Designing a minibinder against the toxin ParE3

The target is the toxin ParE3 from Hyphomicrobiales: MAAQLFFTEAAQADLDQLFAWIAARAGEERARAYVGRIERACHGLLPFPQPVTARDDVRPGLRIVGFERRVSIAFTVRGGDVIVLRILYAGRNLGGAFGPEA

The starting binder, our first template, is: RRRFYFLTQLDDDDDDDVSVRIIVIEIEDDDGRTRERVRVFPVRLRRRGEDELYAELFEARRKILREVKR

In silico complex, binder last:
């Protein structure tokens, strides 16, 4: 079976928010282009994920890869499939993005 | 309580078009029962460049999410 790429609802919401933020400041064309490059980077995780930062201290199985210094793609691998969990922009705290209320 | 996952399957048809299946997996937990509902949305995208293809994919997925939550 070929490895597959999944997005969680939270990851999709993160992308939607980033799109809206950029569109309000720089126009929809630029927002679309930027998010499209993020989308492409996410799909690039599939064949053989490049060396990435493991953050099992935050959440078991969590992996982080950077995109253009301002974006972190947070994902996990399950059964060979890649699951994109969050798209984090501008140094957003991982603890806040994945932190339990407890 | 409803959670959604999105799976994307790309199938290269030719130089100008890409057939895509956007698969929405809805998981609903209701009093100890978990129900799974899978919906498939076929989408045809134009290949105008790699970055443009992925921008169109993002837009298609966004539209579909809005529809399935309505």
């Amino acid at each position: 079976m070929a490895a597959q790429l999944f997005f969680t609802e939270a990851a999709q919401a993160d992308l939607d928010q980033l799109f809206a933020w950029i569109a309000a400041r720089a126009g929809e064309e630029r927002a679309r282009a930027y998010v499209g490059r993020i989308e492409r980077a996410c799909h690039g995780l599939l064949p053989f994920p490049q060396p990435v930062t493991a953050r099992d201290d935050v959440r078991p199985g969590l992996r982080i890869v950077g995109f253009e210094r301002r974006v972190s793609i947070a994902f996990t691998v399950r059964g060979g499939d890649v699951i994109v969990l969050r798209i984090l922009y501008a140094g957003r705290n991982l603890g806040g993005a994945f932190g339990p209320e407890a | 309580r409803r959670r959604f996952y999105f799976l994307t399957q790309l199938d290269d048809d030719d130089d100008d078009d890409v057939s895509v299946r956007i698969i929405v997996i809805e998981i609903e937990d209701d009093d100890g029962r978990t129900r799974e509902r899978v919906r498939v949305f076929p989408v045809r995208l134009r290949r105008r460049g790699e970055d443009e293809l992925y921008a169109e994919l993002f837009e298609a997925r966004r539209k579909i999410l809005r529809e399935v939550k309505r």

All structures and outcomes here are computed predictions, untested by experiment.

1. We begin with Glu50Tyr/Leu57Glu/Arg61Thr in the binder's helix. Glu50 touches target Arg40, and Leu57 touches target Glu39 and His43. Arg61 lies against target Phe7, hydrogen-bonds to target Gln12 and forms a salt bridge with Glu39. The variant is predicted to bind far worse. It cannot be placed reliably, but removing a positive charge and adding a negative one beside target Glu39 may turn attraction into repulsion.

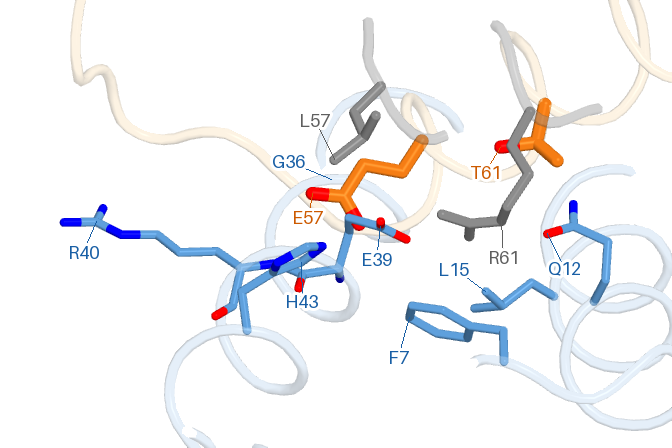
Arg61Thr/Leu57Glu overlaid on the template's pose near target Gln12, Glu39 and His43, with old side chains gray, new ones orange and target residues blue. Each close-up shows one of several predicted models, with close polar atoms joined by dashes; only those that persist from model to model count as bonds in the text.

2. Next is Phe6Leu/Arg62Ala. Phe6, in the binder's first strand, pairs its backbone with target Phe7 and rests on that residue and target Thr8. Helix residue Arg62 touches target Asp16. The calculation favors this variant, which becomes the template. Leu6 keeps the backbone hydrogen bond without the packing, and Ala62 only grazes target Gln12 and Asp16. The contacts do not explain the gain.

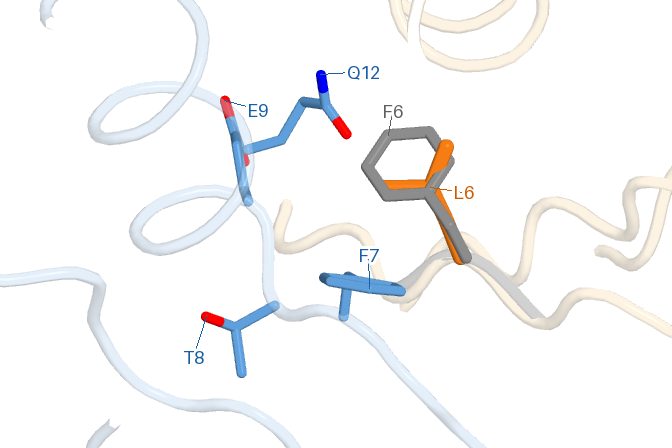
Phe6Leu beside target Phe7, Thr8 and Gln12.

3. Leu7Asn/Gln9Glu alters the same strand, where Leu7 covers target Gln4 and Phe6, and Gln9 just reaches Gln4. It scores below the template. Asn7 keeps the same neighbors, and Glu9 gains a hydrogen bond to target Gln4. That bond may not make up for putting a polar amide against the target's aromatic ring.

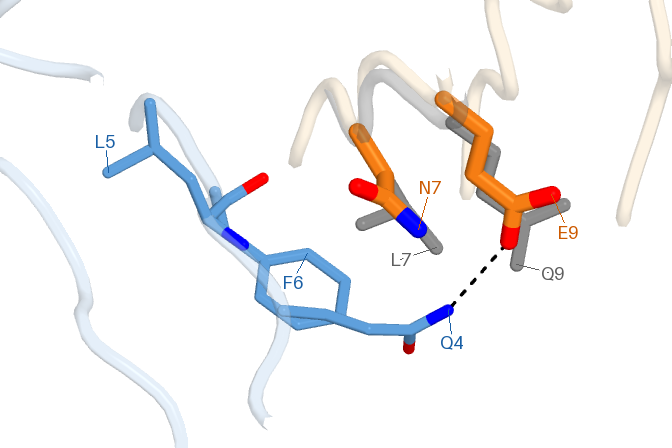
Leu7Asn/Gln9Glu with target Gln4, Leu5 and Phe6.

4. Ala55Met/Glu56Ser/Leu65Asn returns us to the helix. Ala55 sits against target Arg32, Glu56 brushes it, and Leu65 leans on target Gln12. These substitutions are expected to hurt. Met55 additionally reaches target Ala33, while the other two keep their partners. Position 55 may have little room, or position 65 may prefer a nonpolar side chain.

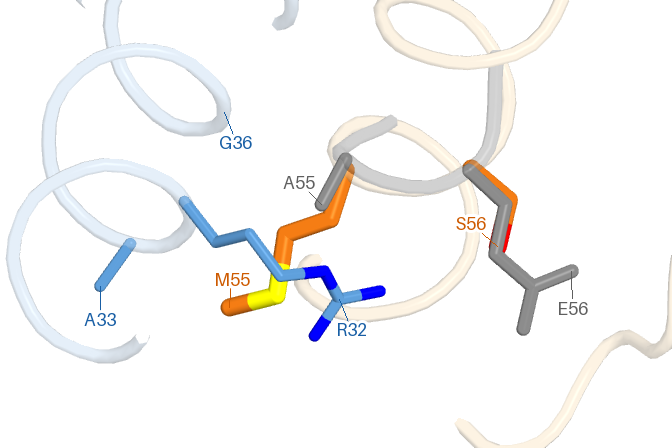
Ala55Met/Glu56Ser near target Arg32, Ala33 and Gly36.

5. Ala55Glu/Ala62Leu enlarges two helix alanines, one against target Arg32 and the other just within reach of target Gln12 and Asp16. The result is a much poorer predicted binder. Glu55 meets target Arg32 and Ala33, Leu62 meets target Asp16, and binder Glu52 loses its salt bridge to Arg32. Added bulk on this face plausibly keeps the helix from settling.

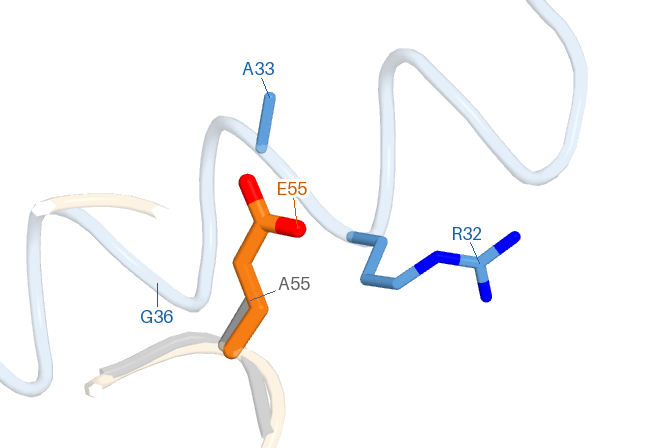
Ala55Glu facing target Arg32, Ala33 and Gly36.

6. Now consider Phe4Tyr/Glu56Leu/Arg70Gln. Strand residue Phe4 lies on target Glu9 and pairs with its backbone, Glu56 skims target Arg32, and the binder's terminal Arg70 has no lasting partner. Predicted binding is about the same, so the template stays. Tyr4 preserves the contacts with Glu9 and the other two remain peripheral, which probably explains the tolerance, although binder Leu57 slips off target His43.

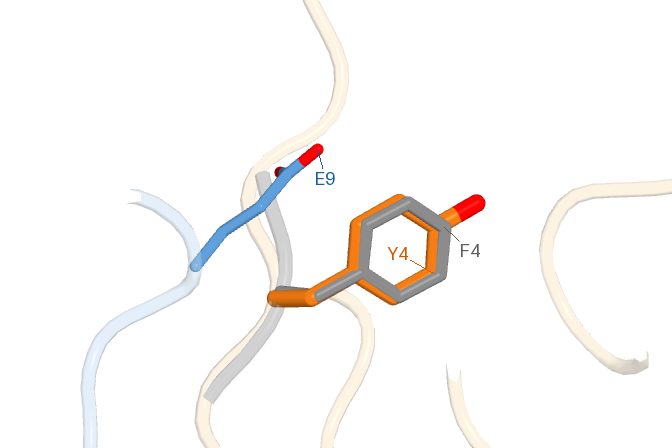
Phe4Tyr beside target Glu9.

7. Thr8Phe/Tyr54Thr changes a strand residue touching target His43 and a helix residue spanning target Glu39, Arg40 and His43. The calculation strongly disfavors it. Binder Phe8 still meets His43. Thr54 touches target Gly36 and Glu39 and hydrogen-bonds to the Gly36 backbone, but misses Arg40 and His43, and binder Leu57 also leaves His43. Losing the broad tyrosine ring is a likely cost, though crowding by Phe8 could contribute.

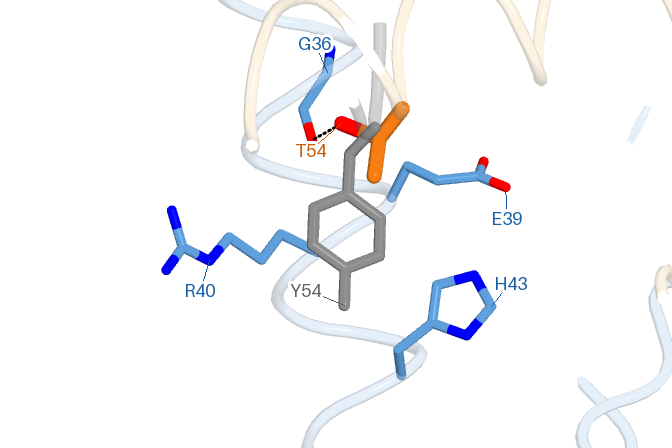
Tyr54Thr among target Gly36, Glu39, Arg40 and His43.

8. Phe4Tyr/Phe58Lys combines the strand substitution beside target Glu9 with one in the helix, where Phe58 nestles among target Leu15, Phe19 and Val35. This scores far below the template. No dependable binding pose emerges. Since Tyr4 is tolerated in variant 6, suspicion falls on Lys58, which would bury a charge in a hydrophobic patch.

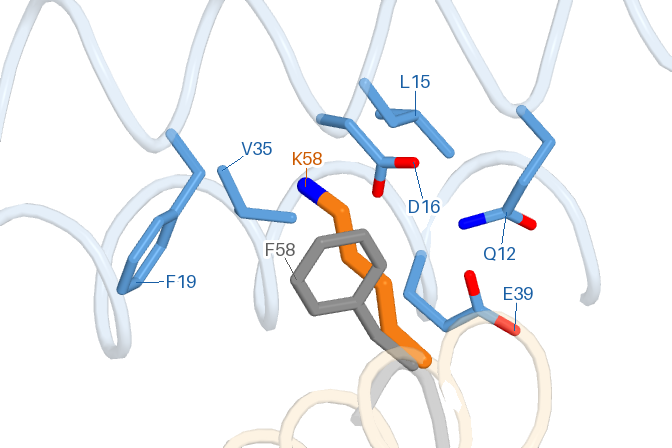
Phe58Lys overlaid on the template's pose near target Leu15, Phe19 and Val35.

9. In Tyr5Phe/Ile23Thr/Glu52Asp, the original Tyr5 on the first strand touches target Thr8, Ile23 on the second has no persistent target contact, and helix residue Glu52 forms a salt bridge with target Arg32. The variant is predicted to bind better and becomes the template. Phe5 and Asp52 keep those interactions, and Thr23 stays off the interface, so the contacts offer no clear explanation.

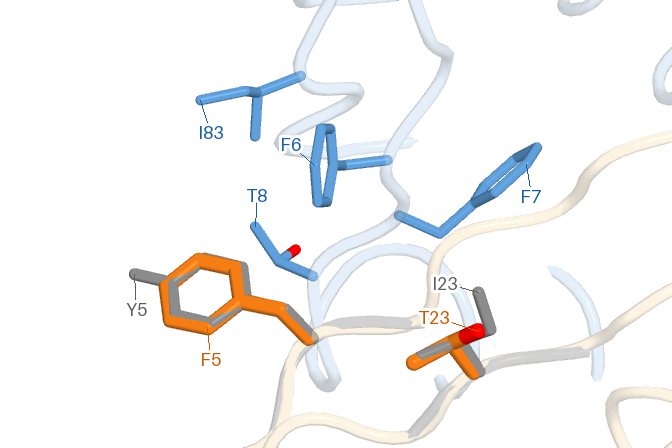
Tyr5Phe/Ile23Thr with target Phe6, Thr8 and Ile83.

10. Arg2Gln/Glu56Arg replaces a strand residue grazing target Glu9 and a helix residue grazing target Arg32. It scores about level with the template, which we keep. Neither new side chain holds a target contact, suggesting that these fringe positions contribute little.

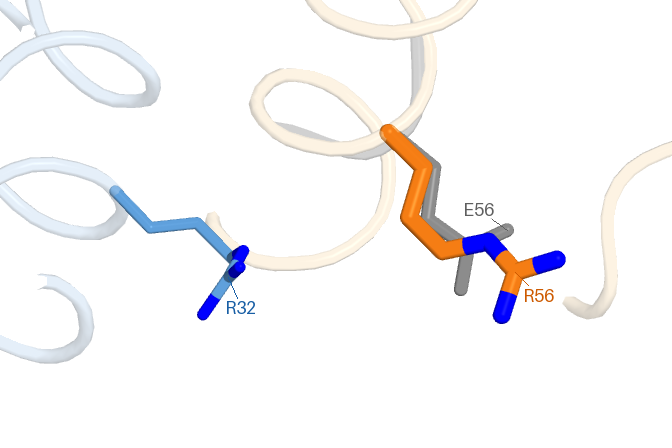
Glu56Arg near target Arg32.

11. Tyr54Gln/Leu57Gln puts amides in the helix, where Tyr54 covers target Gly36, Glu39, Arg40 and His43, and Leu57 shares Glu39 and His43. The pair is expected to hurt. Gln54 loses His43, and Gln57 hardly reaches either partner. Binder Thr8 also loses His43 and its backbone bond to target Leu5. Despite new contacts elsewhere, poorer coverage around target His43 seems costly.

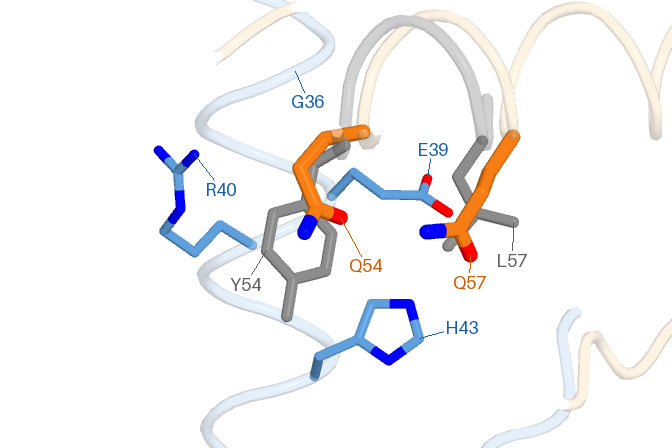
Tyr54Gln/Leu57Gln opposite target Gly36, Glu39, Arg40 and His43.

12. Leu6Phe/Leu57Tyr makes two leucines aromatic. Leu6 pairs with the backbone of target Phe7, and Leu57 rests against target Glu39 and His43. This variant is predicted to bind much worse. Its placement is uncertain, so crowding by the rings is only a guess, though one consistent with variant 2.

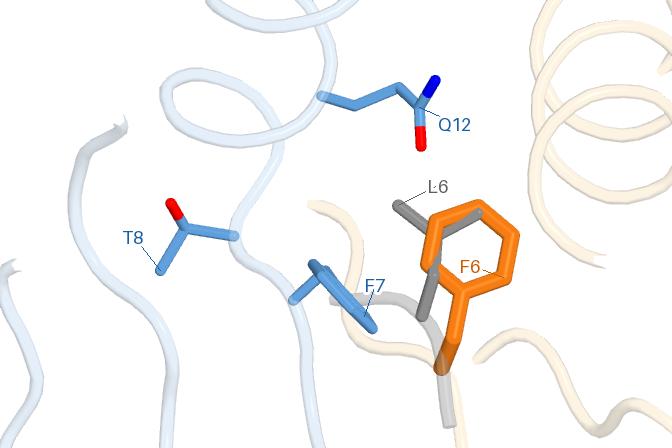
Leu6Phe overlaid on the template's pose near target Phe7, Thr8 and Gln12.

13. With Leu10Glu/Leu65Ser, we exchange a strand leucine brushing target His43 and a helix leucine lying on target Gln12. The calculation disfavors the change. Glu10 has no stable partner, and Ser65 scarcely reaches Gln12. Binder Arg3 takes over from Phe4 at target Glu9, and binder Phe5 leaves target Thr8. Both the altered strand pairing and the thinner packing at position 65 may matter.

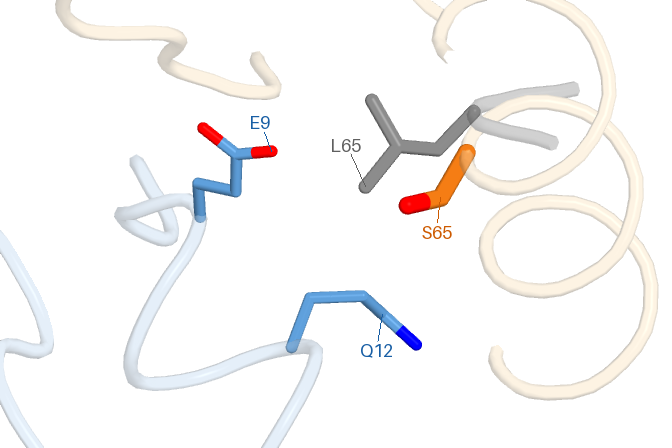
Leu65Ser beside target Glu9 and Gln12.

14. Arg3Phe/Leu7Tyr lies wholly in the first strand, where Arg3 lightly touches target Glu9 and Leu7 covers target Gln4 and Phe6. It is a poorer predicted binder. Phe3 has no lasting contact, and Tyr7 keeps its neighbors, but binder Thr8 loses target His43 and its backbone bond to target Leu5. The larger ring at position 7 may pry that end of the strand away.

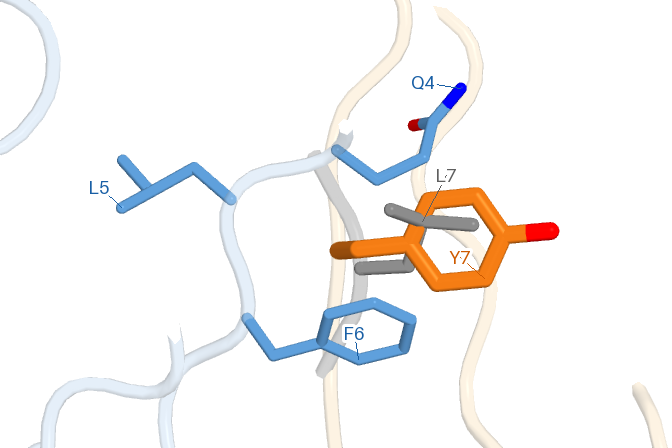
Leu7Tyr with target Gln4, Leu5 and Phe6.

15. Ala55Gly/Phe58Val shrinks two helix residues. Ala55 touches target Arg32, and Phe58 contacts target Leu15, Phe19, Val35 and Glu39. The variant scores above the template and replaces it. Gly55 only skims target Arg32 and Gly36, while Val58 keeps all but Phe19 and hydrogen-bonds through its backbone to target Gln12. Binder Phe5, Asp51 and Glu59 now reach target Ile83, Ala33 and Phe19, respectively, although binder Asp52 loses its salt bridge and Leu57 its packing. The smaller residues may together let the helix seat more comfortably.

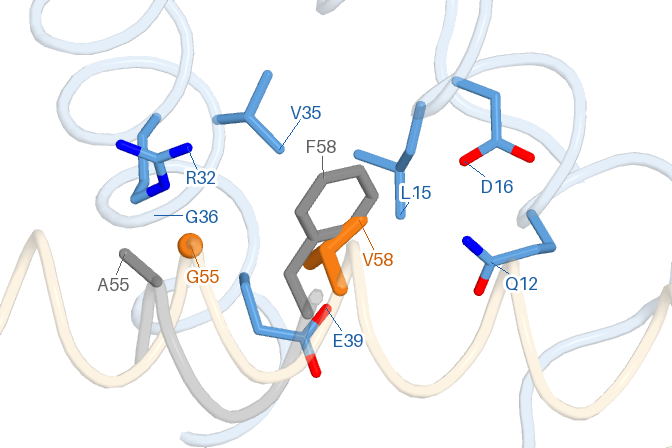
Ala55Gly/Phe58Val among target Gln12, Leu15, Arg32 and Val35.

16. Arg3Asn/Phe4Lys/Val58Tyr involves both strand and helix. Arg3 now has no regular partner, Phe4 pairs with target Glu9, and Val58 touches target Leu15, Val35 and Glu39 while bonding to target Gln12. The combination is expected to hurt greatly. Asn3 stays free, and Lys4 retains the Glu9 contacts. Tyr58 reaches target Phe19 and hydrogen-bonds to target Asp16, but the Gln12 bond disappears. Binder Asp51 loses target Ala33 and its salt bridge to target Arg40, and binder Glu59 leaves Phe19. The ring probably undoes the helix's new seating, though the strand substitutions may share the blame.

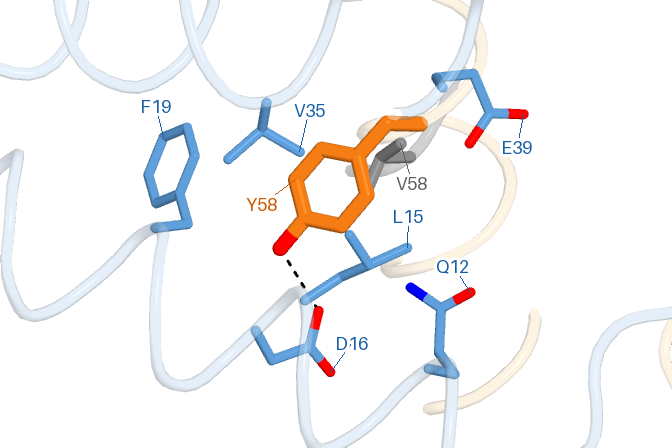
Val58Tyr near target Leu15, Asp16, Phe19 and Val35.

The best design is variant 15, predicted to bind far better than the start, with a confidently modelled interface. It carries Tyr5Phe/Phe6Leu/Ile23Thr/Glu52Asp/Ala55Gly/Phe58Val/Arg62Ala.

Its sequence is: RRRFFLLTQLDDDDDDDVSVRITVIEIEDDDGRTRERVRVFPVRLRRRGEDDLYGELVEARAKILREVKR

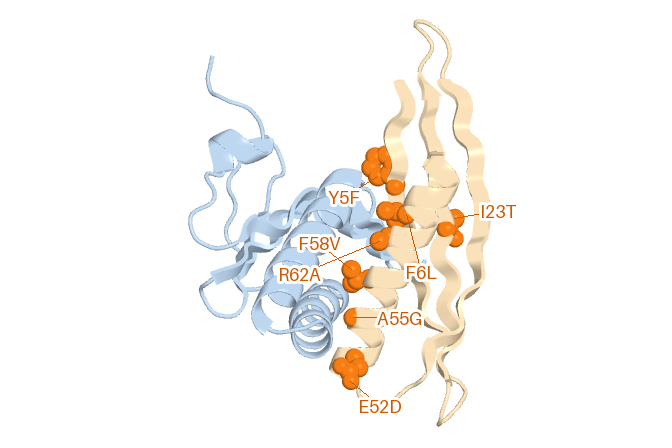
The whole final complex, with the target pale blue, the binder pale orange and side chains that differ from the start as orange spheres.

So what does this target want? Every variant combines substitutions, so preferences at single positions are inferences. The predictions favor a binder strand whose residues 4, 6 and 8 pair with the backbones of target Glu9, Phe7 and Leu5. Along it, they favor phenylalanine at 5 and leucines at 6 and 7, with either phenylalanine or tyrosine at 4.

On the binder's helix, they favor a broad ring at Tyr54, small residues at 55 and 62, a compact hydrophobic residue at 58 against target Leu15 and Val35, and leucine at 65. Around these, binder Asp51, Glu59, Arg61 and Lys69 match the charges of target Arg40, Arg32, Glu39 and Glu9, respectively.

They disfavor variants with bulk at binder position 55, lysine or tyrosine at 58, asparagine or tyrosine at 7, or smaller polar residues at 54 or 65. Variants replacing binder Leu57 or Arg61 also score lower, even though Leu57 no longer rests against the target in the best design.